Reading an antibody interface with a DUF503 protein

The starting design is an antibody Fv, with heavy (HC) and light (LC) variable domains, modelled against a DUF503 domain-containing protein from Anaerolineae. All structures and binding effects here come from computer prediction, and none is measured.

Target sequence: MICVLECRFILPGCSSLKEKRSQVKPLINRLQREFNLSASEIDLQDIHDQAVIGCALISPDRVFMEKVMQRVVIFIEAYWKNMQLVDYKIEFY

Starting design: VH: EVQLVESGGGLVQPGGSLRLSCAASGFTSNRYLVNWVRQAPGKGLEWVGFIFGRGTMITTEYSTSVKGRFTISRDNSKNTLYLQMNSLRAEDTAVYYCARREFPPDRYFWGQGTLVTVSS VL: DIQMTQSPSSLSASVGDRVTITCRASSSRGINHWYQQKPGKAPKLLIYDASSLYSGVPSRFSGSGSGTDYTLTISSLQPEDFATYYCQQDLYDSTTFGQGTKLEIK

Co-folded model of the target and the binder:
């Protein structure tokens, strides 16, 4: 079973794609390190002040995966102030 | 002015049940997480559990010491959270705090606590 | 679950002293925080995510560390700093407080 978290962000004051990458890459690296998951920018790559980041886990345990993804959302909301989380969704495949 | 007020503490026999309330007033954010944290007399802090999310996307988590016995719930119409405690034991004796972390603004508020005593 | 060990469990110090409290986690994953608690009061957040100063906390408080080892430092102790201090590891797998460090006036 695969669990996917999709997060959409606004990057206030970001005016170039180079600046966006410098803000997005540290978040992706931190999510991978702290939560032991796959993470990548998965949409809006050509838009300098928005980003969509996807996180993925594979496990037979649906409840565990949902718990981890909810803790990712809490982490972003509580500790990652450079980027504004607008919405998110959690899906299973 | 923002306030968190815990209530519902008291004396209860082992095996009994009790429901604590955490009433919130003066808060404007609808994006928040609430922790329940307890402290036995003369002891340190112990995390009990949390509730996070909105609408149908509600997540609750519990410490291993209370999982299966305690349930966190929310009544949005009353701006109140509850901790339902079942099968109480002497080791559940503590002051129980609710702690609300808001997003945004990034603020963290604690109530003054309510005492639960489990004793025969 | 994550185990958190604070050192020392108690400490006596004088106003103006530099004080250091340490915390060791059994896992390198998680987010570390520091809290202050005075008798009969609810805890207050001091430091979040190892080194970030919470709003309104005096700059004499600082946090450092990564992985399994974390430190809270008070650079010049004030009379209002006599309290119990807790570390907390949060978010990856579980949420756990350290046993506390009681800081007393000498």
């Amino acid at each position: 079973m695969i669990c996917v978290l999709e997060c959409r962000f606004i990057l206030p004051g970001c005016s170039s794609l180079k600046e966006k990458r410098s803000q997005v890459k540290p978040l992706i690296n931190r999510l991978q390190r702290e939560f032991n998951l796959s993470a990548s920018e998965i949409d809006l790559q050509d838009i300098h002040d928005q980003a969509v980041i996807g996180c993925a886990l594979i496990s037979p345990d649906r409840v565990f995966m949902e718990k981890v993804m909810q803790r990712v959302v809490i982490f972003i909301e509580a500790y990652w102030k450079n980027m504004q989380l607008v919405d998110y969704k959690i899906e299973f495949y | 002015e923002v306030q968190l007020v815990e209530s519902g503490g008291g004396l209860v026999q082992p095996g009994g049940s009790l429901r604590l309330s955490c009433a919130a007033s003066g808060f404007t954010s609808n994006r928040y997480l609430v922790n329940w944290v307890r402290q036995a007399p003369g002891k340190g802090l112990e995390w009990v559990g949390f509730i996070f999310g909105r609408g149908t996307m509600i997540t609750t988590e519990y410490s291993t010491s209370v999982k299966g016995r305690f349930t966190i719930s929310r009544d949005n119409s009353k701006n109140t959270l509850y901790l339902q405690m079942n099968s109480l034991r002497a080791e559940d004796t503590a002051v129980y705090y609710c702690a609300r972390r808001e997003f945004p603004p990034d603020r963290y508020f604690w109530g003054q606590g309510t005492l639960v005593t489990v004793s025969s | 679950d994550i185990q958190m060990t604070q050192s020392p469990s108690s400490l006596s110090a004088s106003v103006g002293d530099r004080v250091t409290i340490t915390c060791r986690a059994s896992s390198s994953r998680g987010i570390n925080h520091w809290y202050q608690q005075k008798p009969g009061k609810a805890p207050k957040l001091l430091i979040y995510d190892a080194s970030s100063l919470y709003s309104g906390v005096p700059s004499r408080f600082s946090g450092s560390g990564s992985g399994t080892d974390y430190t809270l430092t008070i650079s010049s102790l004030q009379p209002e700093d006599f309290a119990t201090y807790y570390c907390q590891q949060d978010l990856y797998d579980s949420t756990t407080f350290g046993q506390g460090t009681k800081l007393e006036i000498k």

Numbering runs sequentially along each chain, without a standard antibody scheme. Binder residues are marked HC or LC; unmarked residues are the target's.

The Fv sits mainly on the target's helices. HC Leu33, HC Phe50 and HC Phe52 gather around Ile74, HC Phe103 covers Glu77 and Ala78, and LC Leu91 lies against Arg71, Ile74, Phe75 and Tyr79. Salt bridges join HC Arg31 to Glu77, HC Glu61 to Arg71, HC Asp106 to Lys81 and LC Asp49 to Arg30. Each candidate is compared with the working design, the best so far.

Problem: What is the predicted binding verdict on LC tyrosine 92 to arginine?

Solution: Indifferent, with no real change. In CDR-L3, the tyrosine rests on Phe35. Arginine instead lies along Glu34 and hydrogen-bonds to its backbone, while its own backbone bonds to Arg71. Polar gains may offset lost packing. The starting design stays.

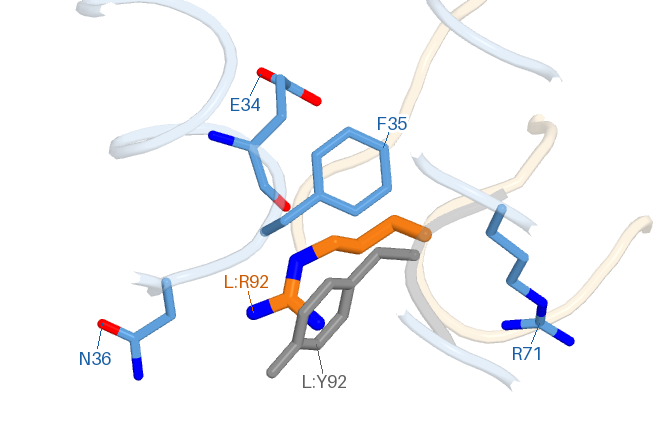
LC tyrosine 92 to arginine near Glu34, Phe35 and Arg71, with the old side chain gray, the new one orange and target residues blue. Each close-up shows one of several predicted models, with close polar atoms joined by dashes; a bond that most other predictions lack is treated as absent in the text.

Problem: Is predicted binding impaired by HC phenylalanine 103 to tryptophan, LC glycine 30 to glutamate and LC tyrosine 92 to leucine?

Solution: Yes, it is impaired. The tryptophan keeps the CDR-H3 contacts with Glu77 and Ala78, and the leucine reaches beyond Phe35 to Arg71, Phe75 and Tyr79. In CDR-L1, however, a backbone hydrogen bond to Glu34 gives way to a nearby like charge. Repulsion is a plausible cause, though not isolated. The set is dropped.

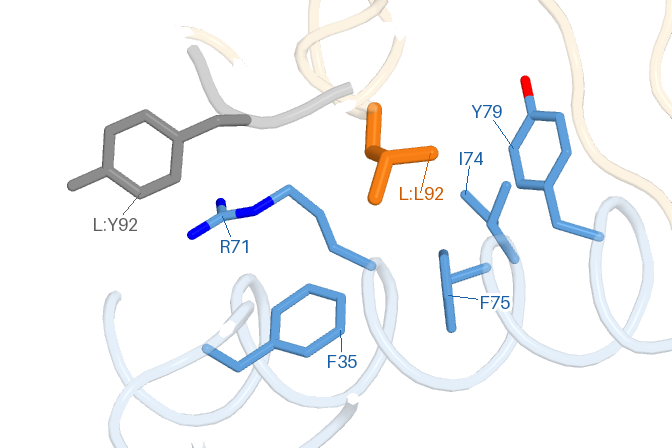
LC tyrosine 92 to leucine near Phe35, Arg71, Phe75 and Tyr79, with the old binder overlaid on the new pose.

Problem: Would LC tyrosine 92 to serine be worth keeping for binding?

Solution: Yes, predicted binding improves. Serine gives up Phe35 and bonds through its backbone to Arg71. Arginine made that bond too, so the benefit may lie elsewhere: HC Arg54 now hydrogen-bonds to the Leu85 backbone, and LC Tyr48 to Lys81. This becomes the working design.

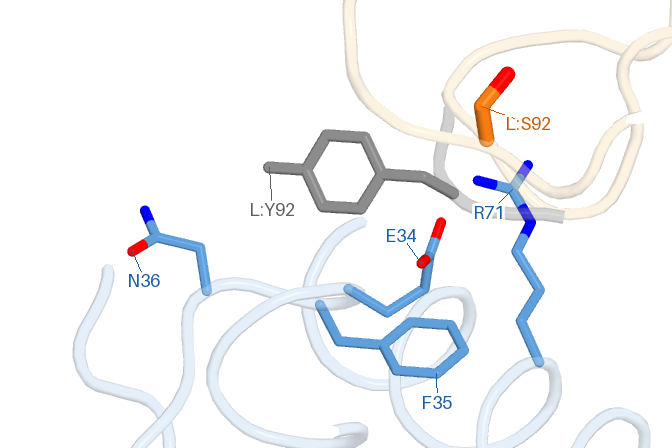
LC tyrosine 92 to serine beside Glu34, Phe35, Asn36 and Arg71.

Problem: How would you describe the predicted impact of LC leucine 91 to methionine?

Solution: Negligible, most likely. The flexible methionine holds Ile74 and Phe75 but releases Arg71 and Tyr79, and LC Asp49 moves against Tyr79. Either hydrophobic side chain seems to suit this patch. Leucine stays.

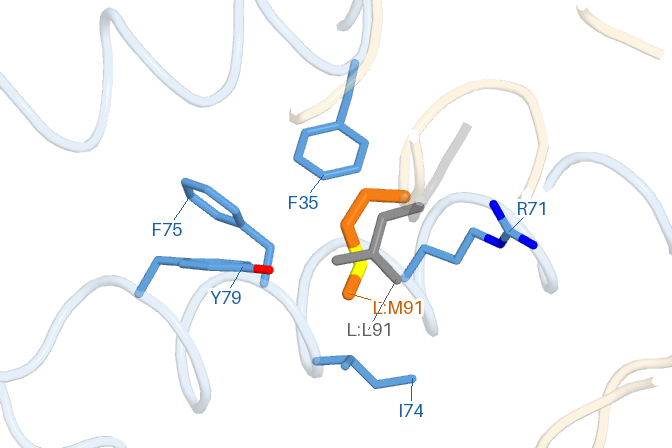
LC leucine 91 to methionine near Arg71, Ile74, Phe75 and Tyr79.

Problem: What would you expect from HC threonine 59 to histidine, LC isoleucine 31 to serine and LC serine 92 to asparagine?

Solution: Probably much weaker binding. Previously the CDR-H2 threonine hydrogen-bonded to Gln70, the isoleucine touched Glu34, Phe75 and Tyr79, and the serine backbone bonded to Arg71. The candidate cannot be placed reliably, so its contacts offer no explanation. It is discarded.

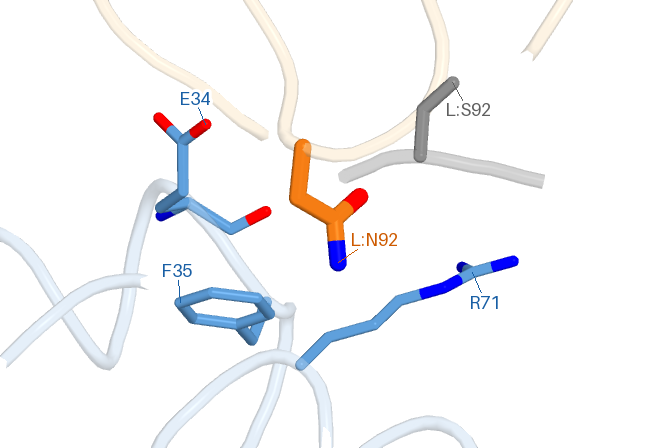
LC serine 92 to asparagine, shown with Glu34, Phe35 and Arg71.

Problem: What is the predicted verdict on HC leucine 33 to methionine, HC arginine 54 to leucine and LC leucine 91 to glutamine?

Solution: Strongly unfavorable. The pose shifts, and the CDR-H1 methionine trades Ile74 packing for a backbone bond to Tyr79. HC Leu54 loses the arginine's salt bridge to Glu77, its bonds to the Leu85 and Val86 backbone and its Tyr88 contact. Polar glutamine leaves the hydrophobic patch and only grazes Glu34. Any of these losses could contribute, and none of the substitutions is kept.

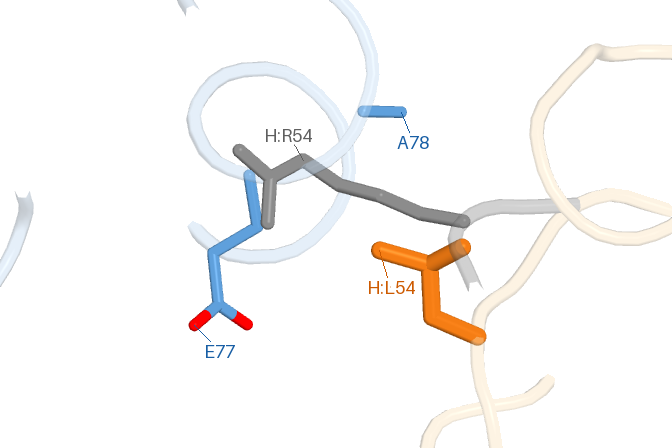
HC arginine 54 to leucine with Glu77 and Ala78, the old binder overlaid on the new pose.

Problem: Is predicted binding impaired by HC phenylalanine 52 to tyrosine and LC tyrosine 48 to aspartate?

Solution: Not at all; it is enhanced. In CDR-H2, the ring stays on Val73 and Ile74 while its new hydroxyl bonds to Glu77. The framework aspartate keeps contact with Tyr79 but loses the hydrogen bond to Lys81. Adding a polar bond without sacrificing packing is a plausible reason, although the pair is not separated. Both carry forward.

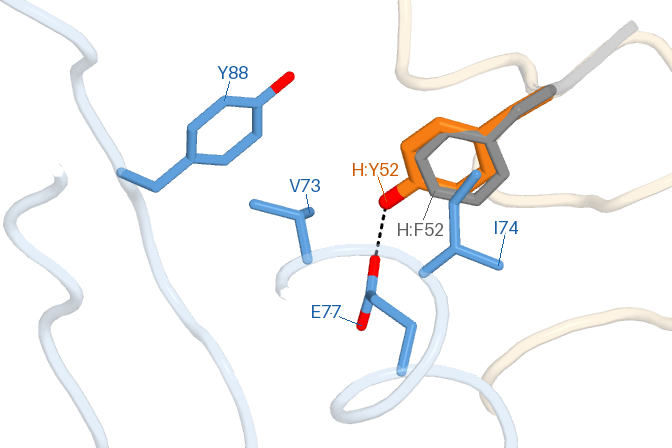
HC phenylalanine 52 to tyrosine near Val73, Ile74, Glu77 and Tyr88.

Problem: Would HC proline 105 to isoleucine, LC isoleucine 31 to glutamate and LC threonine 95 to serine be worth keeping?

Solution: No, predicted binding declines sharply. HC 105 and LC 95, in the CDR3 loops, make no lasting target contact before or after. The glutamate keeps Tyr79 and pairs with Arg30 but leaves Glu34 and Phe75, while LC His33 loses its bond to Tyr79. These contacts do not clearly explain so large a fall. The working design stands.

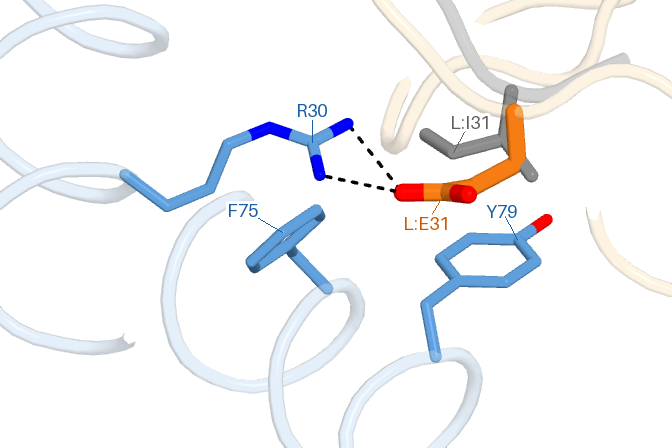
LC isoleucine 31 to glutamate near Arg30, Phe75 and Tyr79, with the old binder overlaid on the new pose.

Problem: How would you describe the predicted impact of LC aspartate 90 to serine, LC leucine 91 to lysine and LC aspartate 93 to serine?

Solution: Strongly negative, most likely. Beforehand, LC Asp90 bonds to Tyr79, LC Leu91 fills the hydrophobic patch and LC Asp93 brushes Arg71. No dependable pose emerges afterward. Removing acids and adding a lysine may suit this greasy surface beside Arg71 poorly, but that is only an inference. The set is dropped.

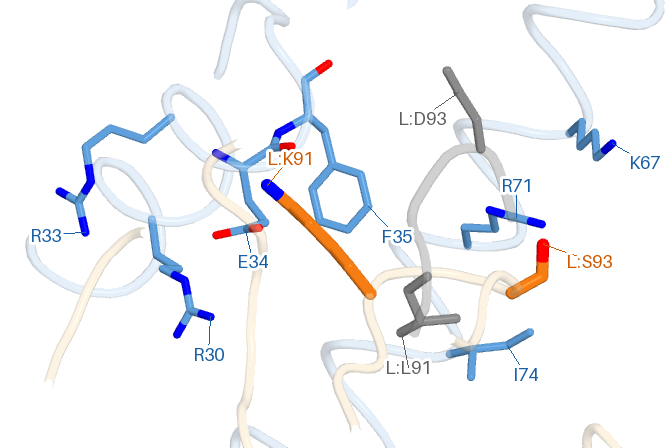
LC leucine 91 to lysine and LC aspartate 93 to serine near Phe35, Arg71 and Ile74, with the candidate overlaid on the earlier pose.

Problem: What would you expect from LC isoleucine 31 to glutamate, LC leucine 91 to methionine and LC serine 92 to tyrosine?

Solution: Probably stronger binding. The pose shifts, and the glutamate, still on Tyr79, now pairs with Lys81. Methionine leaves Arg71 and Ile74, keeps Phe75 and Tyr79, and adds a backbone bond to Tyr79. Where serine offered just a backbone bond, tyrosine hydrogen-bonds to Glu34 and spreads over Phe35, Arg71, Ile74 and Phe75. Each residue has appeared before without this benefit, which suggests that the combination and pose matter. All three carry forward.

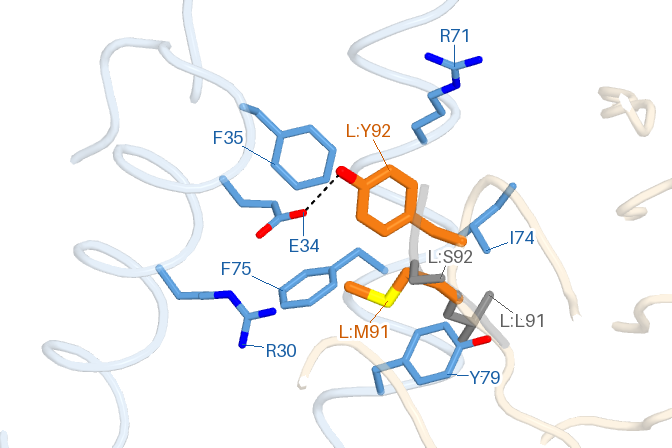
LC leucine 91 to methionine and LC serine 92 to tyrosine among Glu34, Phe35, Arg71, Phe75 and Tyr79, with the old binder overlaid on the new pose.

Problem: What is the predicted verdict on HC glycine 53 to isoleucine, HC proline 105 to isoleucine and LC aspartate 48 to tyrosine?

Solution: Favorable, with stronger binding. None of these positions touches the target consistently, before or after. HC Arg101 gains packing against Ala78, while HC Tyr52 loses Val73. The contacts do not explain the gain, though replacing glycine and proline could reshape CDR-H2 and CDR-H3. This becomes the working design.

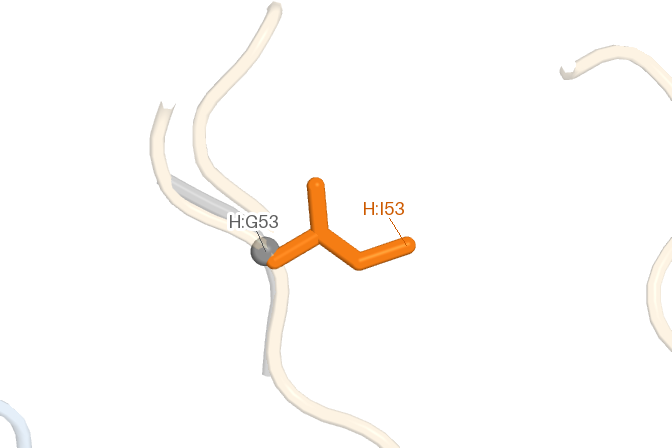
HC glycine 53 to isoleucine, with no target residue close enough to draw.

Problem: Is predicted binding impaired by HC arginine 54 to isoleucine and LC aspartate 49 to glutamate?

Solution: No, it is preserved. Isoleucine loses the Glu77 salt bridge and the Leu85 contacts, but nestles against Val73 and Tyr88 and forms a backbone bond to Tyr88. In CDR-L2, the longer acid loses the Lys81 salt bridge. New packing may compensate, so the arginine appears replaceable here. The working design stands.

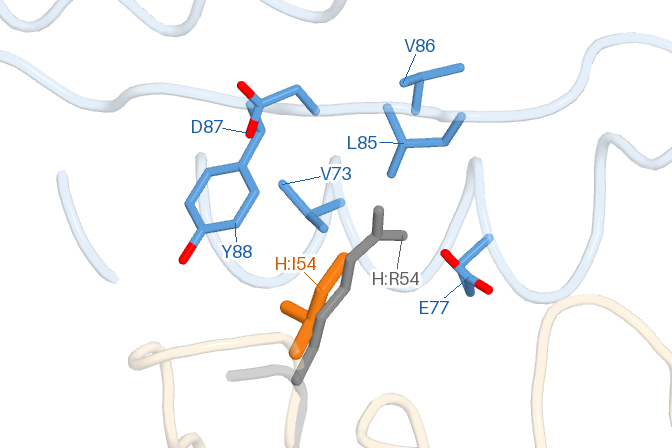
HC arginine 54 to isoleucine near Val73, Glu77, Leu85 and Tyr88.

Problem: Would HC phenylalanine 103 to glycine be worth keeping?

Solution: No, predicted binding falls steeply. The ring covered Glu77 and Ala78, whereas glycine scarcely reaches Ala78, and HC Arg101 also loses its packing there. This lone substitution suggests that the helix surface needs a bulky cover, though added loop flexibility may also hurt. Phenylalanine stays.

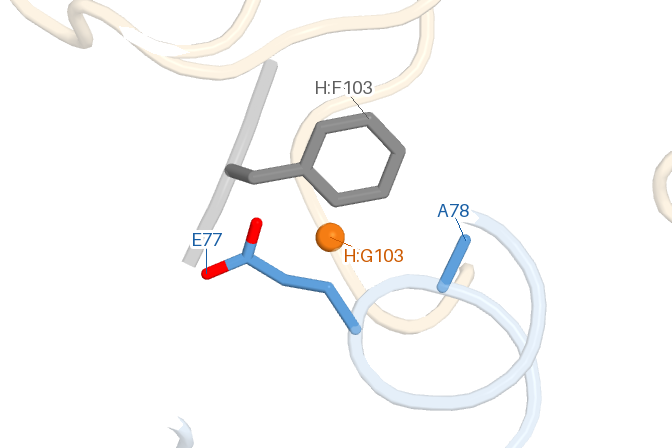
HC phenylalanine 103 to glycine beside Glu77 and Ala78.

Problem: How would you describe the predicted impact of HC arginine 31 to serine, LC arginine 29 to histidine and LC glutamate 31 to serine?

Solution: Negligible, most likely. In these CDR1 loops, the arginines' salt bridges to Glu77 and Glu34 become hydrogen bonds to the same partners. LC Ser31 keeps Tyr79 but lets go of Lys81. Neutral polar contacts seem adequate here. Nothing is carried forward.

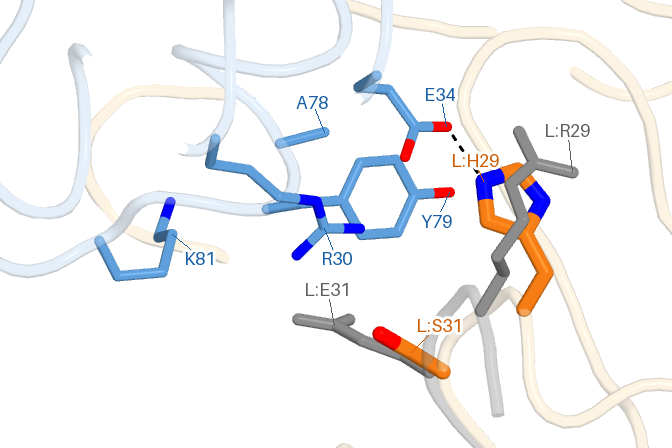
LC glutamate 31 to serine and LC arginine 29 to histidine near Glu34, Tyr79 and Lys81.

Problem: What would you expect from HC arginine 31 to leucine, LC arginine 29 to asparagine and LC aspartate 90 to asparagine?

Solution: Probably weaker binding. Leucine touches Glu77 but cannot replace the salt bridge with a side-chain hydrogen bond, as serine could. LC Asn29 exchanges the Glu34 salt bridge for hydrogen bonds to Arg30 and Glu34, and LC Asn90 stays on Tyr79. The lost polar partner for Glu77 is one possible cause. The set is dropped.

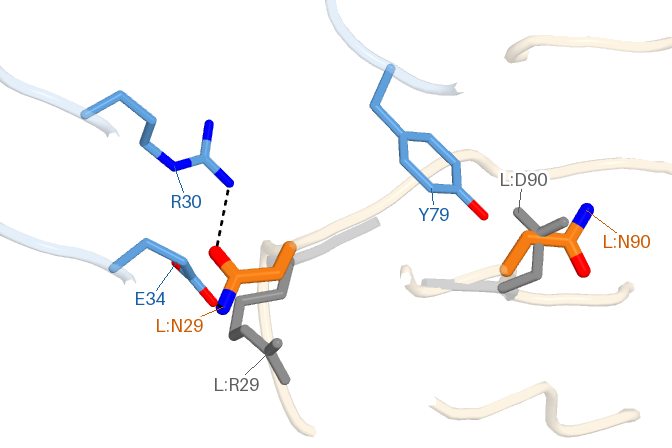
LC arginine 29 to asparagine and LC aspartate 90 to asparagine near Arg30, Glu34 and Tyr79.

Problem: What is the predicted verdict on HC arginine 101 to lysine, HC phenylalanine 103 to histidine and LC tyrosine 92 to arginine?

Solution: Strongly unfavorable. The substitutions replace the arginine that bonds to the Ala78 backbone, the ring over Glu77 and Ala78, and the tyrosine spanning Glu34 to Phe75. The resulting pose is too uncertain to apportion blame, and the working design stands.

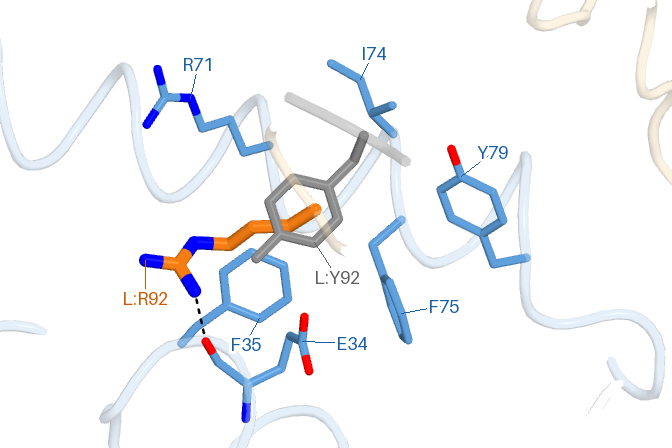
LC tyrosine 92 to arginine, shown with Glu34, Phe35, Arg71, Ile74 and Phe75.

The best design overall is that working design, predicted to bind far better than the start and with a confidently modelled interface. It carries HC Tyr52, HC Ile53, HC Ile105, LC Glu31 and LC Met91, with LC 48 and LC 92 back to tyrosine.

Final design: VH: EVQLVESGGGLVQPGGSLRLSCAASGFTSNRYLVNWVRQAPGKGLEWVGFIYIRGTMITTEYSTSVKGRFTISRDNSKNTLYLQMNSLRAEDTAVYYCARREFPIDRYFWGQGTLVTVSS VL: DIQMTQSPSSLSASVGDRVTITCRASSSRGENHWYQQKPGKAPKLLIYDASSLYSGVPSRFSGSGSGTDYTLTISSLQPEDFATYYCQQDMYDSTTFGQGTKLEIK

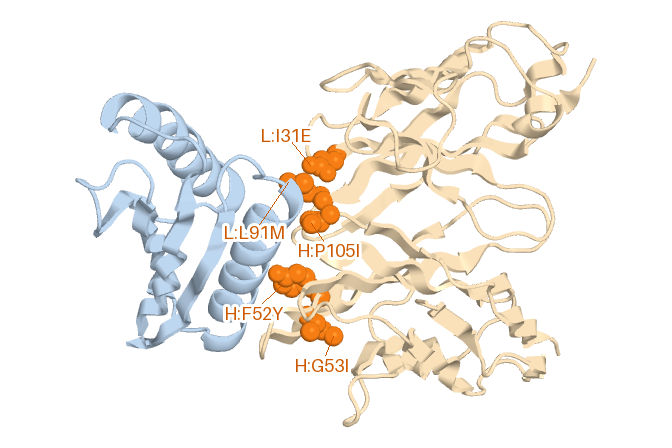
The final complex, with the target pale blue, the binder pale orange and side chains that differ from the start as orange spheres.

For this target, the predictions favor hydrophobic cover on the helices, bordered by polar partners. The clearest need is a bulky ring at HC 103 over Glu77 and Ala78. The favored design also has leucine's flexible counterpart, methionine, at LC 91 against Phe75, tyrosine at LC 92 across Phe35, Arg71 and Ile74, and tyrosine at HC 52, packing on Ile74 while bonding to Glu77. Around them, HC Arg101 holds the Ala78 backbone, acids meet Lys67, Arg71 and Lys81, and HC 31 and LC 29 offer charged or hydrogen-bonding groups to Glu77 and Glu34.

The predictions disfavor stripping the side chain from HC 103. Less certainly, because these came in groups, they disfavor a polar or charged residue at LC 91, an acid at LC 30 beside Glu34, and a purely hydrophobic residue at HC 31.